Side-chain swaps in a nanobody directed at nickel superoxide dismutase

The target is the nickel superoxide dismutase of Pseudomonadota, or possibly one domain of it: MFHKLLEKVDALVNFERASAHCDIPCKIYDPVSAQLAALSVIRFADLIEELNGENPAQLVRLVREKEIHAEKVKQEIRVIWGDYFKAPQIEKYPDVHELAHKIMMAGSACKQHTSRDKGVELLNLVNQFAEYFWSSKDVATYTATCPYPPAEQVVYPKLA

The starting binder is a nanobody, numbered sequentially like the target and not by an antibody scheme: QVQLVETGGGLVQPGGSLRLSCTASGYDFSKSAMNWVRQAPGKGLEWLSGILRSGTALYYVDSVKGRFTISRDNAKNTLYLQMNSLQPDDTAVYFCAREEFNYDSLIVEYYWGQGTQVTVSS

Predicted complex (target, then binder):
Amino acid sequence: MFHKLLEKVDALVNFERASAHCDIPCKIYDPVSAQLAALSVIRFADLIEELNGENPAQLVRLVREKEIHAEKVKQEIRVIWGDYFKAPQIEKYPDVHELAHKIMMAGSACKQHTSRDKGVELLNLVNQFAEYFWSSKDVATYTATCPYPPAEQVVYPKLA
Amino acid sequence: QVQLVETGGGLVQPGGSLRLSCTASGYDFSKSAMNWVRQAPGKGLEWLSGILRSGTALYYVDSVKGRFTISRDNAKNTLYLQMNSLQPDDTAVYFCAREEFNYDSLIVEYYWGQGTQVTVSS
């Protein structure tokens, strides 16, 4: 269900992907895109393990999608970290640069390996970044299991 | 023709247990991930649990984690849901769902059984 919503958003974003360097500041920041991409990395790792070396064409497709989504995590985090986190946010969260760097390393590890554990590590770091983001907007957060595979812990904002 | 037939529902007292079965035919059961979904009266569909084709990856939502256990027997083309510590808000129609992952389009499609009624009431 979320994948179908993301596909519709991705179709609109695909039109804009030809101009990935937005000349007009978009100013829309939300860590959910990075969180969903990290969840997809975990899901693809599970599907890769389930193939157990069978069907090389499908294995290659799954590995390709895992690497695309791992890179998407890195790209989405770079945008928020680079464009949203300015001096006031950085003073409040002085380790945010170290956290962003850890996310880049964990994202690269997910591209280099098929281990589910690497995907969970990436998600945990992205969740911590999401906590910083929402806290910087005075929005409380909570953690719950996402109600779809891979059924992992996700940080959600309390927007009401 | 793909068929999914759920059995094992019924009336049970709070704190009781039930084991649901889903017998599959018309496709290679061992090559598909399977899920359990429920619909409580007047509510939408709620995904509960999933299991990949080999049975090594298991997924649960928080509301059933620790109480429900998904399993499969590929030799019998059967999916199971062991439900323990049942409460009145577990009352629903329970469906098994075949997950069909299209590796070319990367779309997940679901095919549903007819469902089995579970009623938790004193």

Every structure and effect described here comes from comparing computed models, and none has been measured.

With the swap T56R in the binder's CDR2, affinity for the target will probably increase. The original threonine donates a hydrogen bond to target E50. Arginine, in a shifted pose, lies against target E49 and forms salt bridges with both E49 and E50. A long, positively charged side chain appears well suited to these neighbouring helical glutamates, and this design becomes the current lead.

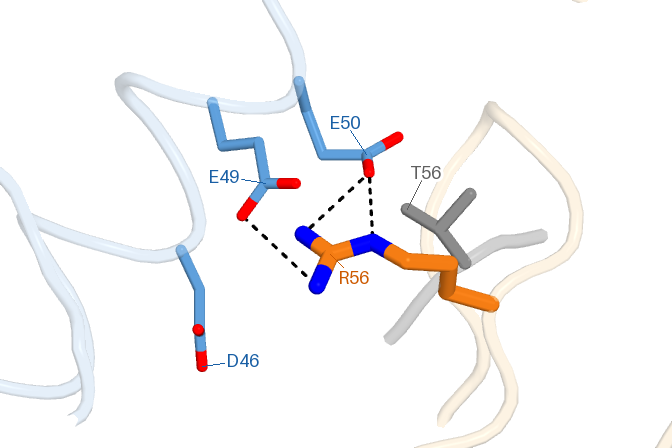
T56R beside target D46, E49 and E50, with the old side chain in gray, the new one in orange and the target's residues in blue. Only one of the repeated predictions is pictured each time, with dashes for its possible hydrogen bonds; some don't hold up in repeat predictions, and the text doesn't count them.

Combining L52I, R53N and R56E in CDR2 with Y103W in CDR3 is predicted to weaken binding greatly. In the current lead, binder L52, R53 and R56 gather around target E50, while binder Y103 rests on target Q58 and L62. The variant cannot be placed reliably, so its contacts are unknown. Removing both arginines and presenting a glutamate to an acidic surface is a plausible cause, although no swap is tested alone.

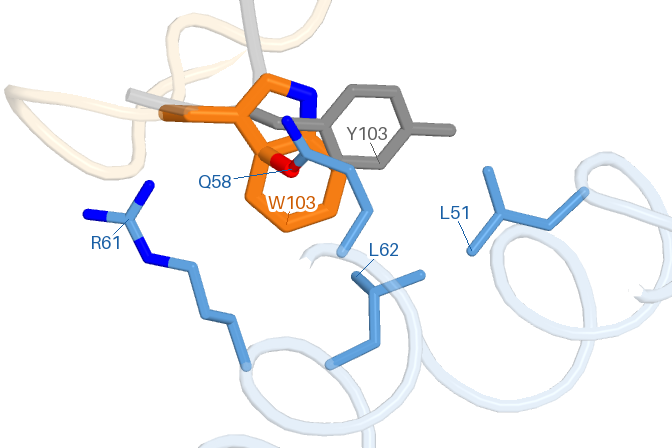
Y103W with target L51, Q58, R61 and L62.

In the Y59F variant, the modelled interaction is much weaker. This CDR2 tyrosine hydrogen bonds to target R43 and D46 and lays its ring along the target loop at P149, P150 and A151. Phenylalanine lacks only the hydroxyl, yet it retains just the A151 contact, the pose moves, and binder S54 loses its hydrogen bonds to target E50. The hydroxyl therefore seems to anchor the ring between helix and loop in this pose.

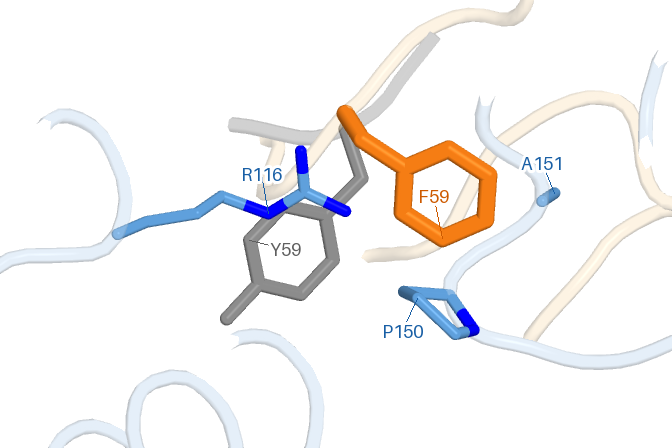
Y59F near target R116, P150 and A151, with the old binder laid onto the new pose.

If N35D in CDR1 accompanies R53L, S54T and Y59P in CDR2, affinity will probably fall sharply. Leucine at binder position 53 still touches target E50 but gives up the arginine's hydrogen bonds and its salt bridge to target E54. Proline at 59 reaches only target A151, T54 bonds to target E49 in place of E50, and D35 finds no stable partner. The altered pose also brings like charges together, binder R56 near target R116 and binder E99 near target E50, so the loss may have several sources.

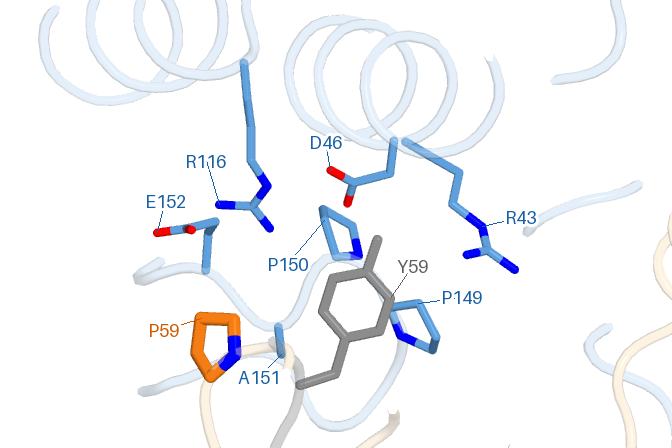
Y59P with target R43, D46, R116 and the loop from P149 to E152.

Introducing R53A and Y59V into the binder is expected to weaken binding severely. No dependable pose emerges for this design. Alanine is too short and uncharged to reproduce the arginine's salt bridge with target E54, and valine has neither the ring nor the hydroxyl with which tyrosine links the target's helix and loop. Both losses probably contribute.

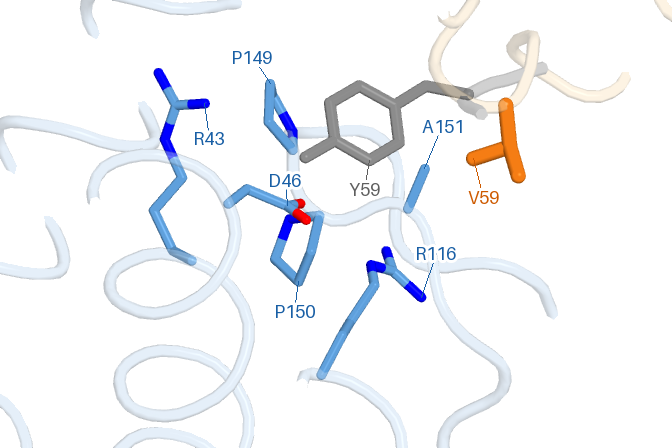
Y59V with target R43, D46, R116 and P149 to A151.

In the design carrying L52H, Y59W, E99W and Y103Q, the predicted interaction is far weaker. Binder E99, in CDR3, forms a salt bridge with target R43 in the current lead, a role that a bulky, neutral tryptophan cannot fill. Tryptophan at 59 remains aromatic but is larger than tyrosine and lacks its hydroxyl. Because the binder's placement is uncertain, these explanations rest on the old contacts alone.

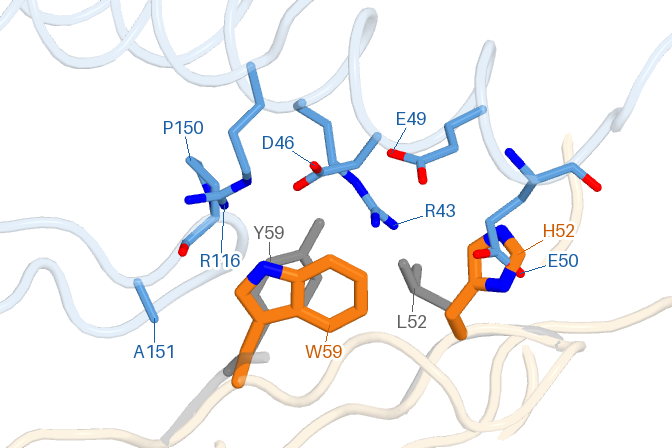
Y59W and L52H near target R43, D46, E49 and E50, with the variant laid onto the earlier design's pose.

With R56N, L58I and Y59E in CDR2 and I107D in CDR3, affinity is likely to drop steeply. Beforehand, binder L58 only grazes target D46 and R116, and I107 has no lasting contact. The variant yields no trustworthy pose, but the other swaps suggest a reason: N56 withdraws the positive charge from target E49 and E50, and E59 puts a carboxylate where tyrosine bonded to the acidic target D46.

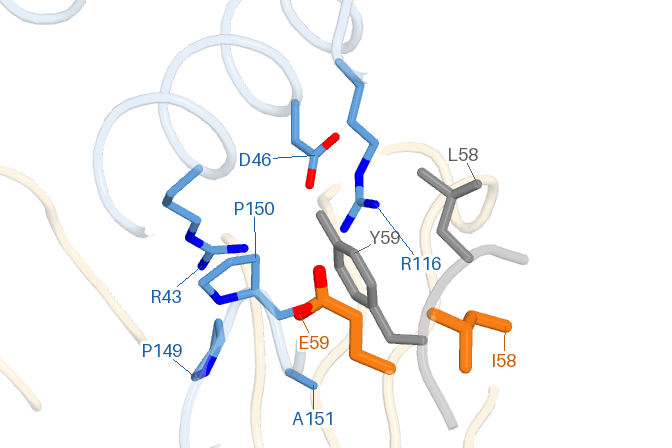
Y59E and L58I with target R43, D46, R116 and P149 to A151.

Pairing R53K in CDR2 with L106M in CDR3 is predicted to strengthen binding. Lysine keeps a backbone hydrogen bond and packing with target E50, although the salt bridges to target E54 from binder positions 53 and 31 disappear. Methionine preserves the leucine's contact with target E65 and also reaches target F44. Its longer, flexible side chain may account for the gain, but the swaps are not separated. Both are carried forward in the current lead.

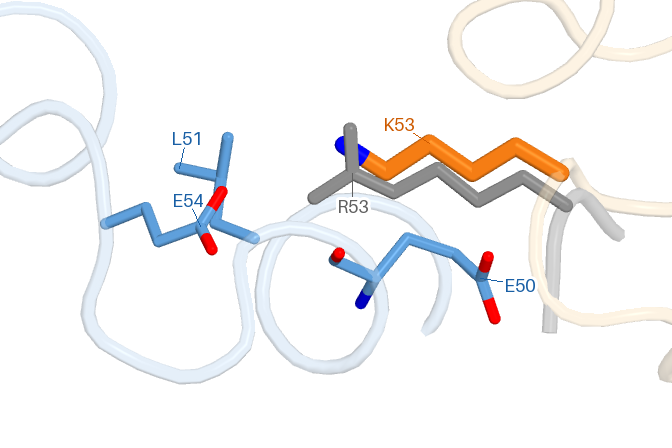
R53K with target E50, L51 and E54.

In the variant with N35D, K53V, R56K and Y59F, the computed interaction is weakened. Valine at binder position 53 keeps the lysine's contacts with target E50, and D35 merely brushes target P149. Lysine at 56, however, holds none of the arginine's contacts with target D46, E49 and E50, which suggests that the reach and hydrogen bonding of the guanidinium matter in addition to charge. Phenylalanine at 59 again forfeits the bonds to target R43 and D46.

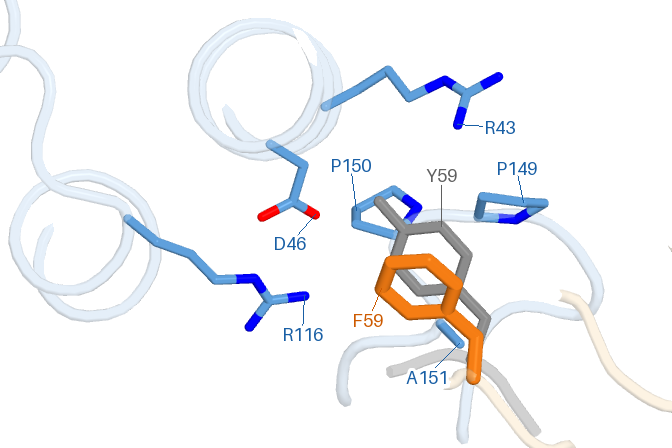
Y59F with target R43, D46, R116 and P149 to A151.

Should L58R and Y59D in CDR2 be joined by E99Q and V108M in CDR3, affinity will probably decrease greatly. Binder L58 and V108 make only glancing contacts in the current lead, whereas Y59 and E99 both engage target R43. Aspartate removes the aromatic ring at 59, and glutamine removes the charge needed for the salt bridge at 99. The complex is too uncertain to show which change matters most.

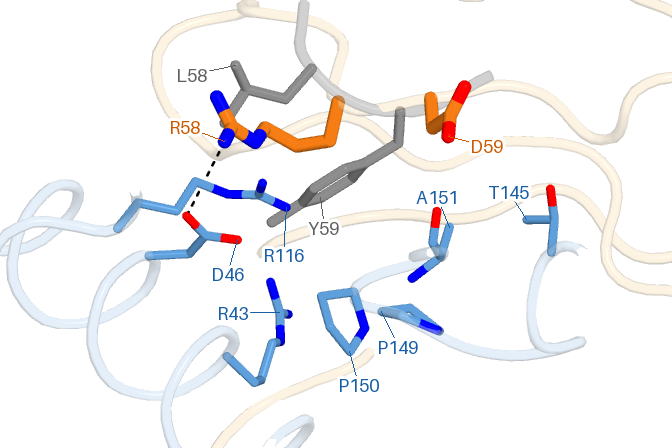
Y59D and L58R with target R43, D46, R116, T145 and P149 to A151.

Making S54N and R56E in CDR2 together with S105D and M106L in CDR3 is expected to weaken binding substantially. Binder E56 now sits close to target E49, where the like charges presumably repel, and N54 loses the serine's hydrogen bonds to target E50. In the displaced pose, neither D105 nor the restored L106 holds a steady contact, and binder D104 loses its salt bridge to target R61.

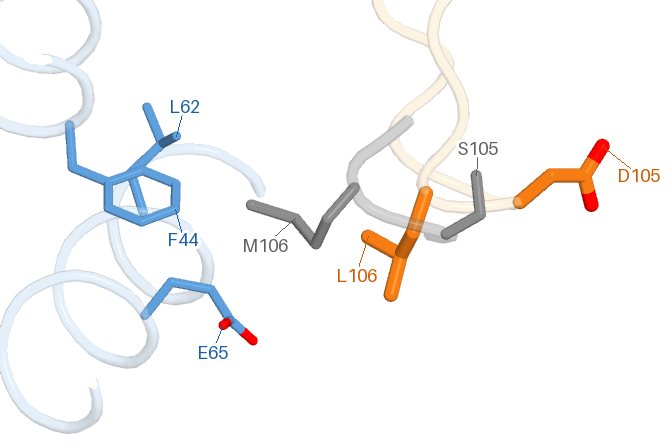
M106L and S105D with target F44, L62 and E65.

In the design combining A33M and N35Y in CDR1 with N102D and Y103G in CDR3, the predicted interaction is strengthened. Previously idle CDR1 positions join the interface: M33 packs against target E50 and makes a backbone hydrogen bond to it, while Y35 bonds to target R43 and rests on target P149. Binder D102 has no stable partner, and G103 surrenders the tyrosine's packing. As the pose adjusts, binder K53 gains a salt bridge to target E54 and binder S54 releases target E50. The larger CDR1 side chains are a likely source of the gain, and all four swaps pass into the current lead.

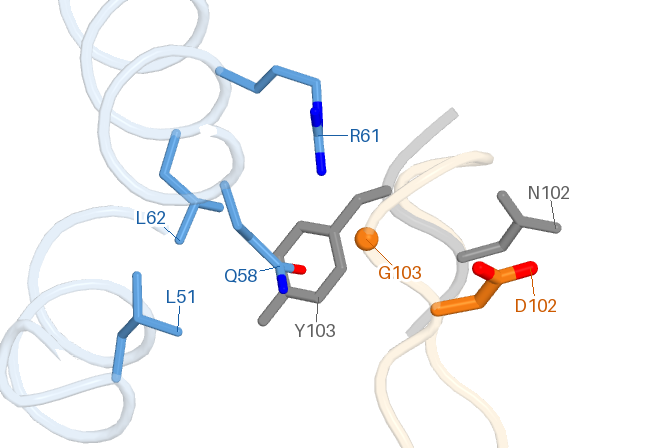
Y103G and N102D with target L51, Q58, R61 and L62.

With M33K, K53Y, E99F and G103T, spread over all three CDRs, affinity will probably be much lower. These swaps replace the methionine lying on target E50 and remove the charges that pair binder K53 with target E54 and binder E99 with target R43. Lost charge complementarity is a reasonable explanation, though there is no reliable pose against which to check it.

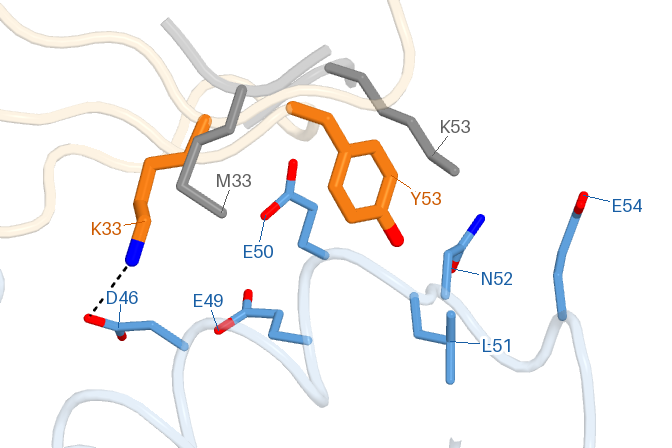
K53Y and M33K with target D46, E49, E50, L51, N52 and E54.

Placing L58T in CDR2 and F101P in CDR3 is predicted to weaken binding markedly. In the current lead, binder L58 lies against target D46, and F101 covers a largely hydrophobic patch formed by target L47, Q58 and L62. Proline offers much less surface than phenylalanine and may also bend the loop. The variant's position is unresolved, and a contribution from the smaller threonine cannot be excluded.

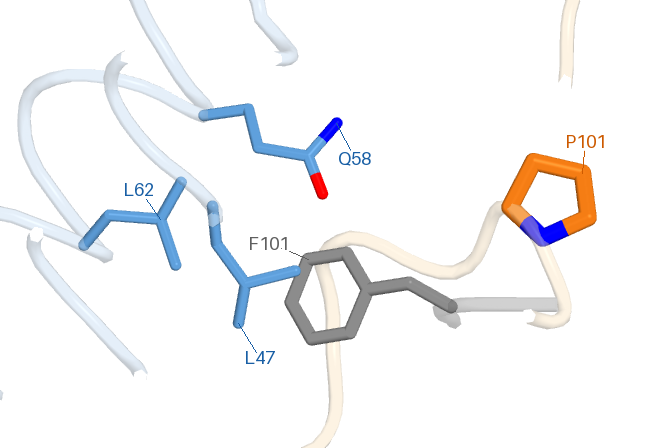
F101P near target L47, Q58 and L62, with the variant laid onto the earlier design's pose.

In the M33N variant, the modelled interaction is greatly weakened. The shorter, polar asparagine loses the methionine's hold on target E50 and only skims target R43 and L47. The binder shifts, and although its S54 regains hydrogen bonds to target E50, its W47 and K53 lose theirs to the backbone of target P147 and E50, respectively. This single swap shows that position 33 matters, probably because the long nonpolar side chain helps set the pose.

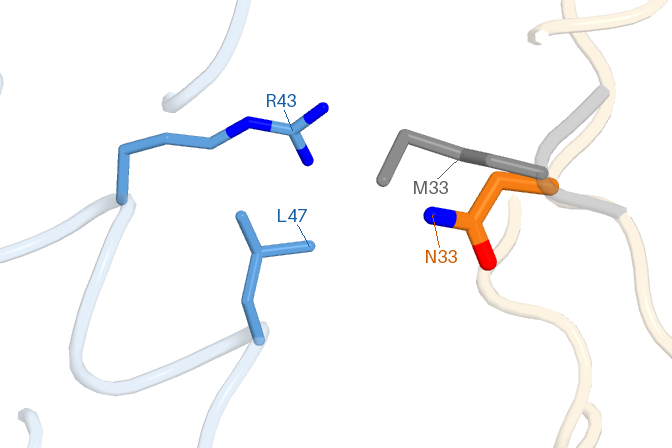
M33N near target R43 and L47, with the old binder laid onto the new pose.

If Y35N and K53R restore the starting residues at those positions, affinity is likely to fall a long way. Arginine makes the same contacts with target E50 and E54 as lysine, whereas asparagine loses the tyrosine's contacts with target R43 and P149. The pose changes, and binder M33 and L58 no longer pack against target E50 and D46. The contacts thus point to the loss of Y35 as the main cause, without isolating it.

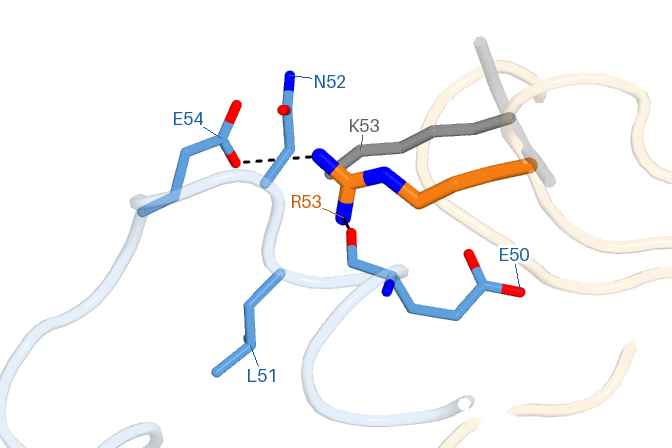
K53R with target E50, L51, N52 and E54.

Introducing S54T in CDR2 and G103Y in CDR3 leaves predicted binding about as it is. Binder S54 has no steady contact, and threonine comes only lightly against target N52. Tyrosine at 103 packs against target L51, Q58 and L62 and forms a backbone hydrogen bond with target R61, where glycine hardly touched the surface. The contacts do not explain why this brings no gain, and the current lead is retained.

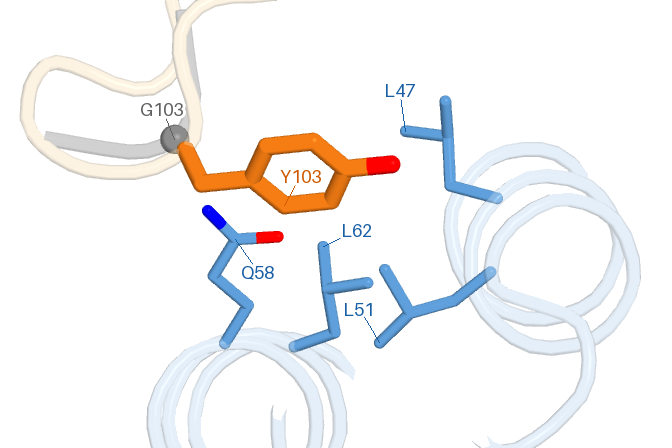
G103Y near target L47, L51, Q58 and L62, with the old binder laid onto the new pose.

The best design overall carries A33M, N35Y, R53K, T56R, N102D, Y103G and L106M. Its interface is modelled with confidence, and it is predicted to bind far better than the starting nanobody.

Its sequence is: QVQLVETGGGLVQPGGSLRLSCTASGYDFSKSMMYWVRQAPGKGLEWLSGILKSGRALYYVDSVKGRFTISRDNAKNTLYLQMNSLQPDDTAVYFCAREEFDGDSMIVEYYWGQGTQVTVSS

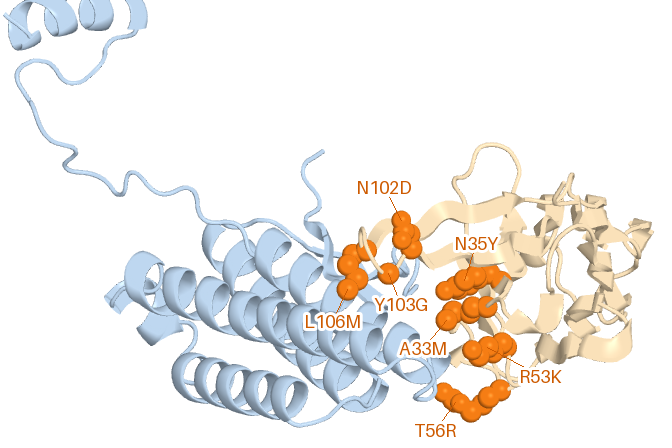
The final complex, with the target in pale blue, the binder in pale orange and the side chains that differ from the start as orange spheres.

Taken together, the predictions favor a binder that meets the target's acidic stretch with positive charge from CDR2: arginine at 56 for target E49, and lysine at 53 for target E50 and E54, where arginine can make similar contacts. Nonpolar side chains complete this region, with binder M33 and L52 against target E50 and L58 against target D46. Target R43 is best served by a glutamate at binder position 99 and a tyrosine at 35, which joins framework W47 on the target's proline-rich loop. In CDR3, an aromatic residue at 101 covers target L47, Q58 and L62, and methionine at 106 lies along target R61, L62 and E65.

Single swaps give the firmest support to binder R56, M33 and Y59. Every design that replaces Y59 is predicted to fare worse, although all precede the final pose, in which it packs against target R116 and A151 without its earlier hydrogen bonds. Binder positions 54 and 103 appear more tolerant in that pose. The predictions disfavor an acidic residue at 56, a short polar one at 33, and combinations that remove the charge at 53 or 99 or the ring at 35 or 101.